The target was a CsbD family protein from Betaproteobacteria.

Target sequence: MNWDIVEGNWEQFKGKVKGQWRSLTEEHLVVIAGKRVELAGIIQETYGTTREEAEAQIRRFEDRNKDYRP

Starting antibody Fv, numbered sequentially along each chain: VH: QVQLKESGPGLVAPSQSLSITCTVSGFSLTIYNVNWVRQPPEKGLEWLGMISSGGSTYYNSALKSRLSITKDNSKSQVFLKMNSLQTDDTARYYCAMATYYNTIRYWGQGTLVTVSA VL: NIMMTQSPSSLAVSAGEKVTMSCKSSQSVQRSGSLLNFLAWYQQKPGQSPKLLIYWGLVRYSGVPDRFTGSGSGTDFTLTINSVQTEDLAVYYCHQSYSGSTFGGGTKLEIK

The predicted pose of the binder on its target:
Amino acid sequence: MNWDIVEGNWEQFKGKVKGQWRSLTEEHLVVIAGKRVELAGIIQETYGTTREEAEAQIRRFEDRNKDYRP
Amino acid sequence: QVQLKESGPGLVAPSQSLSITCTVSGFSLTIYNVNWVRQPPEKGLEWLGMISSGGSTYYNSALKSRLSITKDNSKSQVFLKMNSLQTDDTARYYCAMATYYNTIRYWGQGTLVTVSA
Amino acid sequence: NIMMTQSPSSLAVSAGEKVTMSCKSSQSVQRSGSLLNFLAWYQQKPGQSPKLLIYWGLVRYSGVPDRFTGSGSGTDFTLTINSVQTEDLAVYYCHQSYSGSTFGGGTKLEIK
């Protein structure tokens, strides 16, 4: 999964992120703006996880979406 | 339920040290940061410092030489020590839970510390 | 250290009026290359501990009424209360967490 492609297509892709992390609001999605590093920090902020667990959740999400094309 | 409770001495003589214990429940000290904030009577909030989930400490630069923050993750306790108290250190002292980006979400009720000769 | 300046120091309005208050930082609290501003707003009612209203400059905390909105970026931030209610009597503090942590001096809101 290529986060540069995700960033460039964020309005189309952000629904998948909200589907995976259902506590995220539209305001959170604005701040994430398709950037992996922001997603990791916002998962920690919102879900109260360690960085390691947030990264693990993102890796599983990346695997489920490895074939994403705009 | 997230709770934080400060326990301190109430009254301290000038030039003595202050020790306050923050006992927390409903969250893990290995995930969340804890901040210390004080408020003199009828005045604003002043950040003292914080201890991160990983144990790193950060202090208000104006007060750093007098402060020490430590914690015991297994006892769910965070400790503030402040040396060389003067009367203008009279304040309500809060401990507060903060998230990864240090957004403070939950505050204790605070404990009043009066420094009086 | 980043200094935080709030204005006005106090104001009084009638219920139902719109209120705007300012918070300015001596340095940017926005992370370079990001929309994330490390700025929060807290409400402290008389005799109570502070409560979180807004974080990252614009995100409303859970349970906070929509009449509270945050805006601004970088060094200039605004808290707006669209239609002030009597229960909004409080001191409002801004707070930066970009470099260390600093509170502003507060804005006291009174209801006429």
């Amino acid at each position: 999964m290529n986060w540069d492609i995700v960033e460039g297509n964020w309005e189309q892709f952000k629904g998948k992120v909200k589907g995976q992390w259902r506590s995220l609001t539209e305001e959170h999605l604005v701040v994430i703006a398709g950037k992996r590093v922001e997603l990791a920090g916002i998962i920690q902020e919102t879900y109260g996880t360690t960085r390691e667990e947030a990264e693990a959740q993102i890796r599983r999400f990346e695997d489920r979406n490895k074939d994403y094309r705009p | 339920q997230v709770q934080l409770k400060e326990s301190g001495p109430g009254l301290v003589a000038p030039s003595q040290s202050l020790s306050i214990t923050c006992t927390v429940s409903g969250f893990s000290l290995t995930i969340y940061n804890v901040n210390w904030v004080r408020q003199p009577p009828e005045k604003g909030l002043e950040w003292l410092g914080m201890i991160s989930s990983g144990g790193s400490t950060y202090y208000n630069s104006a007060l750093k030489s007098r402060l020490s923050i430590t914690k015991d993750n297994s006892k769910s306790q965070v400790f503030l020590k402040m040396n060389s108290l003067q009367t203008d250190d009279t304040a309500r002292y809060y401990c507060a839970m903060a998230t990864y980006y240090n957004t403070i979400r939950y505050w204790g009720q605070g404990t009043l510390v009066t420094v009086s000769a | 250290n980043i200094m935080m300046t709030q204005s006005p120091s106090s104001l009084a309005v009638s219920a139902g009026e719109k209120v705007t208050m300012s918070c300015k930082s001596s340095q940017s609290v926005q992370r370079s290359g990001s929309l994330l501003n490390f700025l929060a707003w807290y409400q402290q009612k008389p005799g109570q501990s502070p409560k979180l209203l807004i974080y990252w400059g614009l995100v409303r905390y859970s349970g906070v009424p929509d009449r509270f909105t945050g805006s601004g970026s970088g060094t200039d931030f605004t808290l707006t209360i669209n239609s002030v209610q009597t229960e909004d009597l409080a001191v409002y503090y801004c707070h930066q967490s970009y470099s260390g942590s600093t509170f502003g001096g507060g804005t006291k809101l009174e209801i006429k």

Nothing was tested at the bench; all structures and effects on binding were computed.

## Round 1: heavy Y100H and Y101N

Heavy Y100H and Y101N, made together in CDR-H3, left computed binding about the same. Heavy H100 kept the tyrosine's contact with target G41 and Q44 and rested against target E45, but lost the hydrogen bonds to target E45 and R51. Heavy N101 made no lasting contact where tyrosine had covered target G41 and E45. The contacts did not explain why these losses cost so little. The starting design remained the running best.

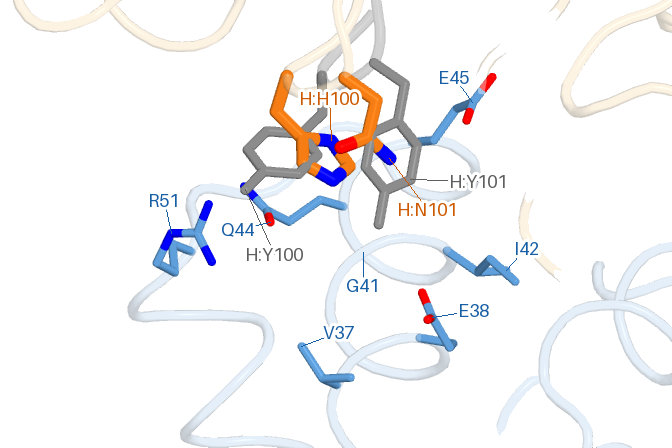
Heavy Y100H and Y101N, with old side chains in gray, new ones in orange and target residues, including G41, Q44, E45 and R51, in blue. The close-ups each come from a single predicted structure, whose polar contacts are dashed; the discussion ignores those that don't recur across predictions.

## Round 2: heavy T99K

The CDR-H3 replacement heavy T99K ranked lower and was dropped. Threonine had nestled against target E45 and hydrogen-bonded to it, whereas the lysine variant could not be placed reliably on the target. Although lysine could complement the glutamate's charge, it may have been too long for this close approach.

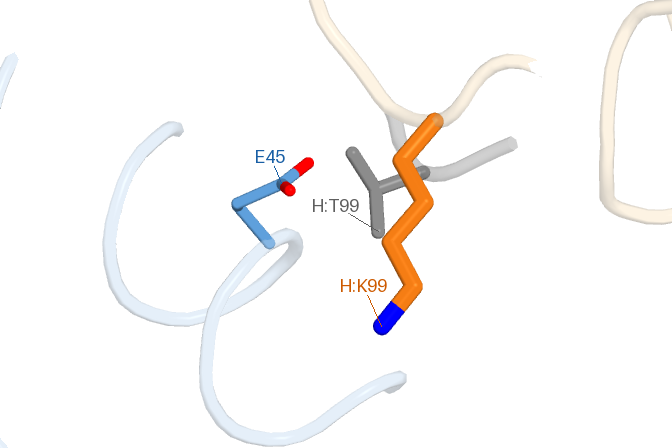
Heavy T99K beside target E45.

## Round 3: heavy T103F

With heavy T103F in CDR-H3, predicted affinity increased, making this the running best. Phenylalanine traded the threonine's hydrogen bond to target E45 for packing against that residue. Target E45 also gained a salt bridge with heavy R105 and contact with light Y55, while losing its backbone hydrogen bond with heavy Y101. The benefit may have come from this rearrangement as much as from the ring itself.

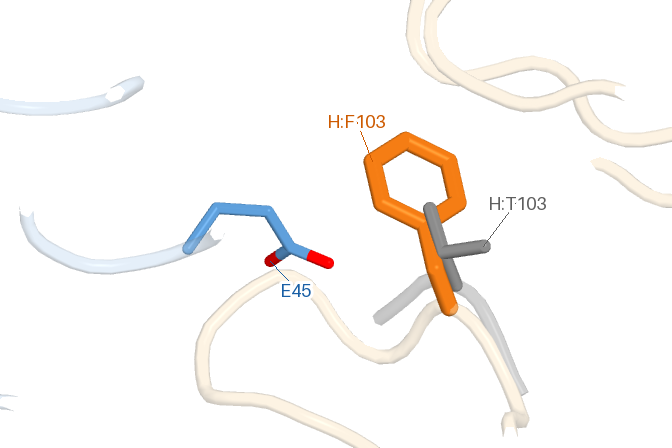
Heavy T103F with target E45.

## Round 4: heavy Y101Q

Computed binding went down with heavy Y101Q, which was not kept. In the running best, the tyrosine lay against target G41 and hydrogen-bonded to target R51. Glutamine only grazed target G41, Q44 and E45. Glycine leaves a shallow patch on a helix, which a flat ring probably covered better than a flexible amide.

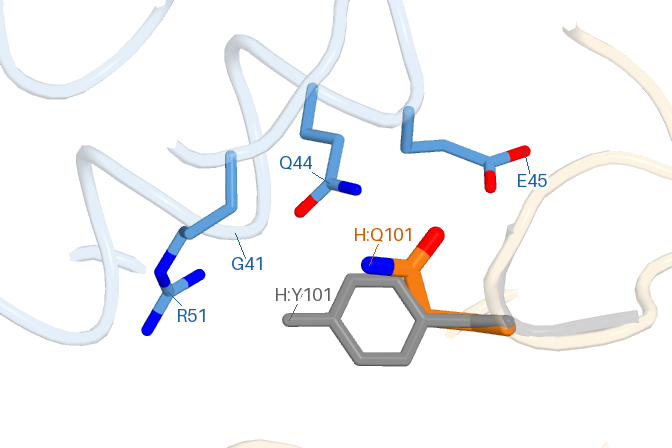
Heavy Y101Q near target G41, Q44, E45 and R51.

## Round 5: light L35V

The modelled interface deteriorated with light L35V in CDR-L1, so leucine stayed. It had only skimmed target V30, V31, A33 and E38, whereas valine settled against target V31 and made a backbone hydrogen bond to target E38. Elsewhere, heavy Y101 regained its backbone hydrogen bond to target E45, but heavy R105 lost its salt bridge. These mixed changes offered no clear cause for the decline.

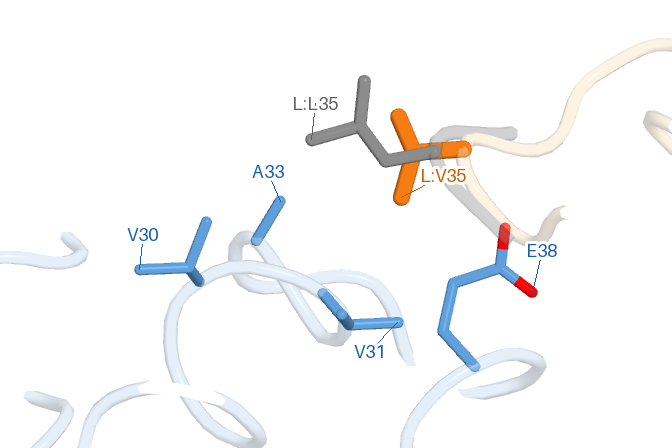
Light L35V among target V30, V31, A33 and E38.

## Round 6: heavy Y101W

Heavy Y101W was expected to reduce affinity and was set aside. Tryptophan still covered target G41 and added a hydrogen bond to its backbone, but the tyrosine's bond to target R51 disappeared. An aromatic ring alone was apparently insufficient, and the extra bulk or missing hydroxyl may have mattered.

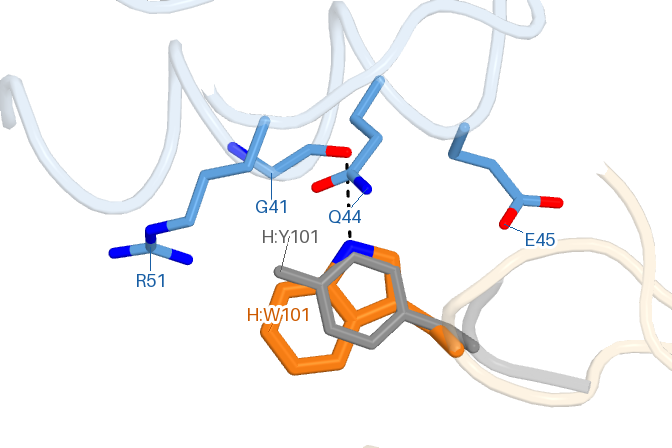
Heavy Y101W with target G41, Q44, E45 and R51.

## Round 7: heavy Y101D and light L35F

Combining heavy Y101D with light L35F sent computed binding sharply down, and neither was kept. No dependable bound arrangement emerged to compare with the tyrosine's hold on target G41 and R51 or the leucine's glancing contacts. Aspartate near target E45 could have been repelled, and phenylalanine could have crowded CDR-L1, but their effects could not be separated.

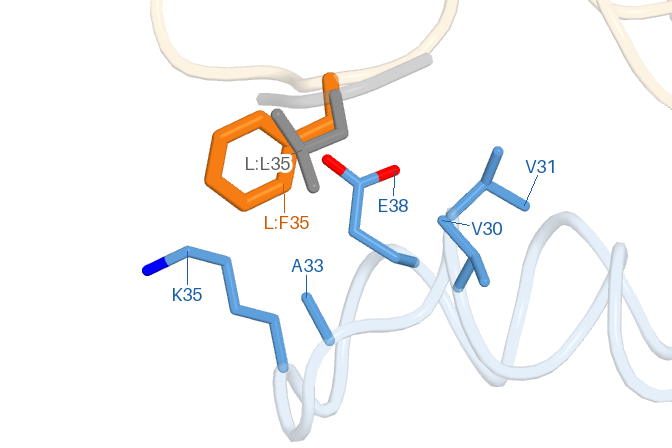
Light L35F near target V30, V31, A33, K35 and E38.

## Round 8: light L36N

Predicted affinity decreased greatly with light L36N in CDR-L1, leaving the running best unchanged. Leucine had sat against target V31, E38 and I42, while the asparagine complex was too uncertain to read. A small polar amide was probably a poor match for the hydrophobic surface formed by the valine and isoleucine.

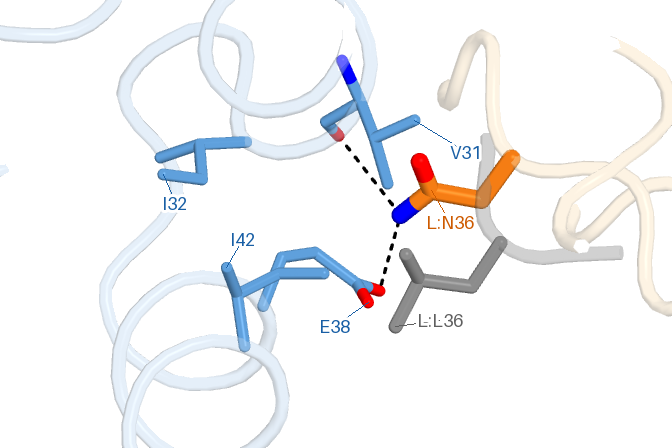
Light L36N with target V31, I32, E38 and I42.

## Round 9: heavy R105Y and light L58H

Heavy R105Y in CDR-H3, paired with light L58H in CDR-L2, ranked far lower and was discarded. The arginine had formed a salt bridge with target E45 and a hydrogen bond to its backbone, and the leucine had leaned on target E27 and V31. The variant yielded no trustworthy placement. Losing the charge, the hydrophobic contact or both could have been responsible.

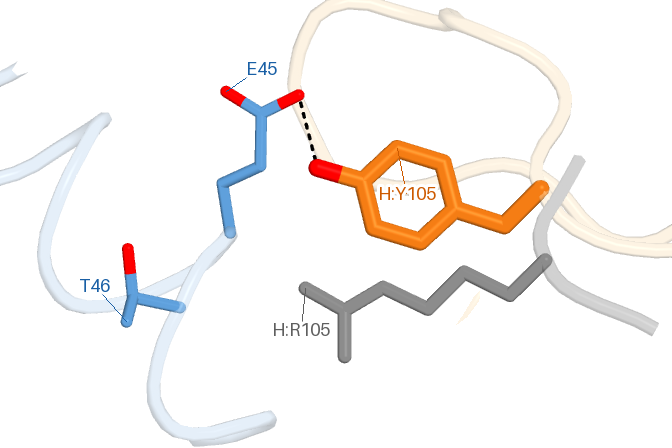
Heavy R105Y beside target E45 and T46.

## Round 10: heavy R105Y and light L35N

When heavy R105Y was combined with light L35N, predicted affinity held roughly steady, and the running best stood. Tyrosine preserved the hydrogen bond to the backbone of target E45 without the salt bridge, and asparagine sat more firmly against target V31 than leucine had. Arginine was therefore dispensable in this setting. That cast suspicion on light L58H in round 9, although it had not been tested alone.

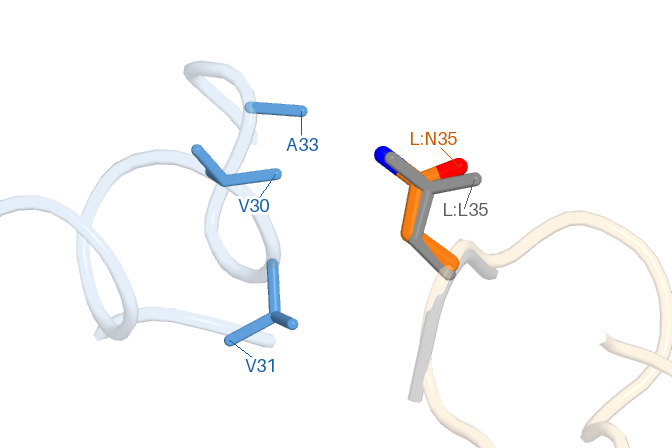
Light L35N near target V30, V31 and A33.

## Round 11: heavy Y100N

The modelled interface improved greatly with heavy Y100N, which entered the running best. The tyrosine had by now packed only against target Q44, and asparagine did the same. Around it, target E45 gained contact with heavy Y101 and a hydrogen bond from light W56, while losing its contact with heavy F103 and salt bridge with heavy R105. Light L35 also settled against target A33. The smaller side chain plausibly let neighbouring loops seat better.

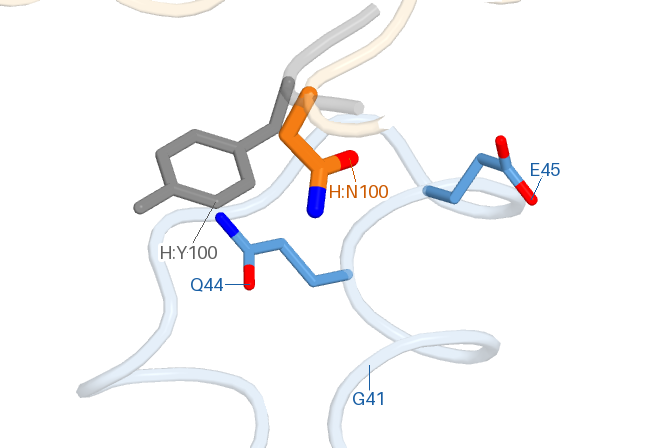
Heavy Y100N with target G41, Q44 and E45.

## Round 12: light L58F

Light L58F in CDR-L2 ranked lower and was not carried forward. Phenylalanine kept the leucine's contacts with target E27 and V31 and reached target V30 as well, but light L35 lost its packing against target A33. The larger ring may have gained surface at the expense of the neighbouring loop's fit.

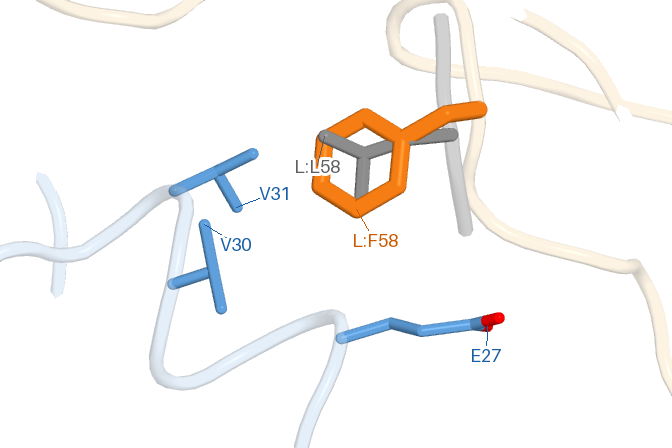
Light L58F beside target E27, V30 and V31.

## Round 13: light G33N

Computed binding was essentially unchanged by light G33N in CDR-L1, so glycine was retained. Both residues merely brushed target K35, which lay in a loop. The position seemed too peripheral for an added amide to matter.

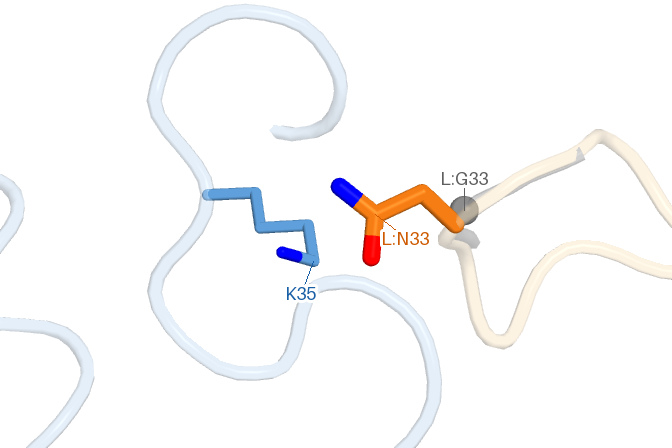
Light G33N near target K35.

## Round 14: heavy N100Q and light R60H

Together, heavy N100Q and the CDR-L2 replacement light R60H were expected to enhance affinity, and both joined the running best. Glutamine, a methylene longer than asparagine, kept the contact with target Q44, hydrogen-bonded to it and to the backbone of target G41, and reached target E45. Histidine retained the backbone hydrogen bond to target E27 and exchanged the arginine's salt bridge for a hydrogen bond and close packing. Heavy I31 lost contact with target G48. Either replacement, or both, could have supplied the gain.

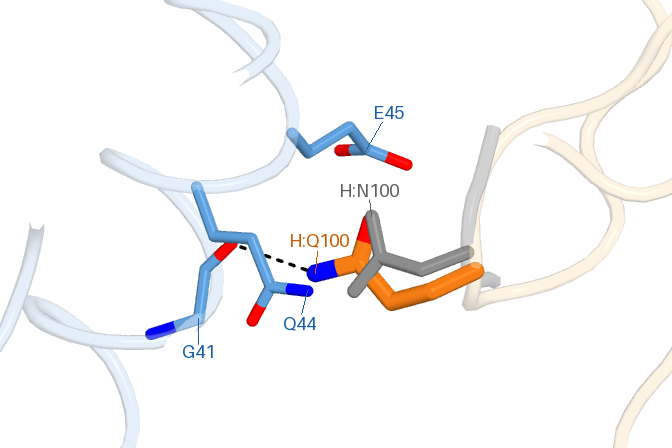
Heavy N100Q with target G41, Q44 and E45.

## Round 15: heavy T99G

With heavy T99G, the modelled interface deteriorated severely, and threonine was kept. Glycine gave up both the hydrogen bond and the packing with target E45, and heavy Q100 lost contact with that residue too. Taken with the lysine result, this suggested a need for a compact hydrogen-bonding side chain, though glycine may also have loosened the loop.

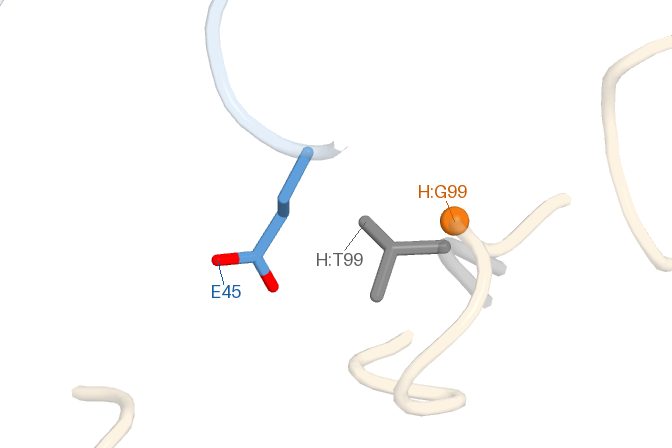
Heavy T99G beside target E45.

## The final design

The best design overall came from round 14 and ranked far higher than the start, with a confidently predicted interface. It carried heavy Y100Q, heavy T103F and light R60H.

Final sequence: VH: QVQLKESGPGLVAPSQSLSITCTVSGFSLTIYNVNWVRQPPEKGLEWLGMISSGGSTYYNSALKSRLSITKDNSKSQVFLKMNSLQTDDTARYYCAMATQYNFIRYWGQGTLVTVSA VL: NIMMTQSPSSLAVSAGEKVTMSCKSSQSVQRSGSLLNFLAWYQQKPGQSPKLLIYWGLVHYSGVPDRFTGSGSGTDFTLTINSVQTEDLAVYYCHQSYSGSTFGGGTKLEIK

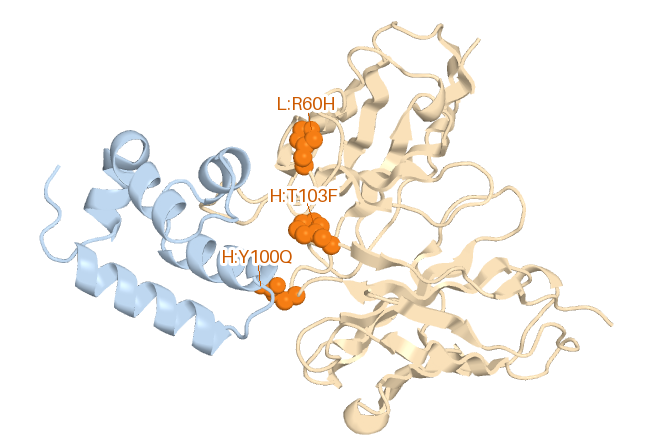
The whole final complex, with the target in pale blue, the binder in pale orange and side chains that differ from the start as orange spheres.

The predictions favored a binder that surrounded target E45 and its helix with hydrogen bonds and close packing. That meant a compact hydroxyl at heavy T99, an amide at heavy 100 facing target Q44, tyrosine at heavy 101 over target G41, and the rings of light Y55 and W56. Heavy R105 bonded to the backbone of target E45, and its salt bridge appeared optional. Heavy F103 helped when introduced, although its direct contact later disappeared.

Elsewhere on the light chain, the predictions favored leucines at light 36 and 58 against the patch around target V31. Polar partners met the acidic residues, with light R31 and S34 at target E38 and light H60 at target E27. The replacements to avoid were lysine or glycine at heavy 99, glutamine or tryptophan at heavy 101, valine at light 35, asparagine at light 36 and phenylalanine at light 58. Heavy Y101D with light L35F, and heavy R105Y with light L58H, were strongly disfavored as pairs.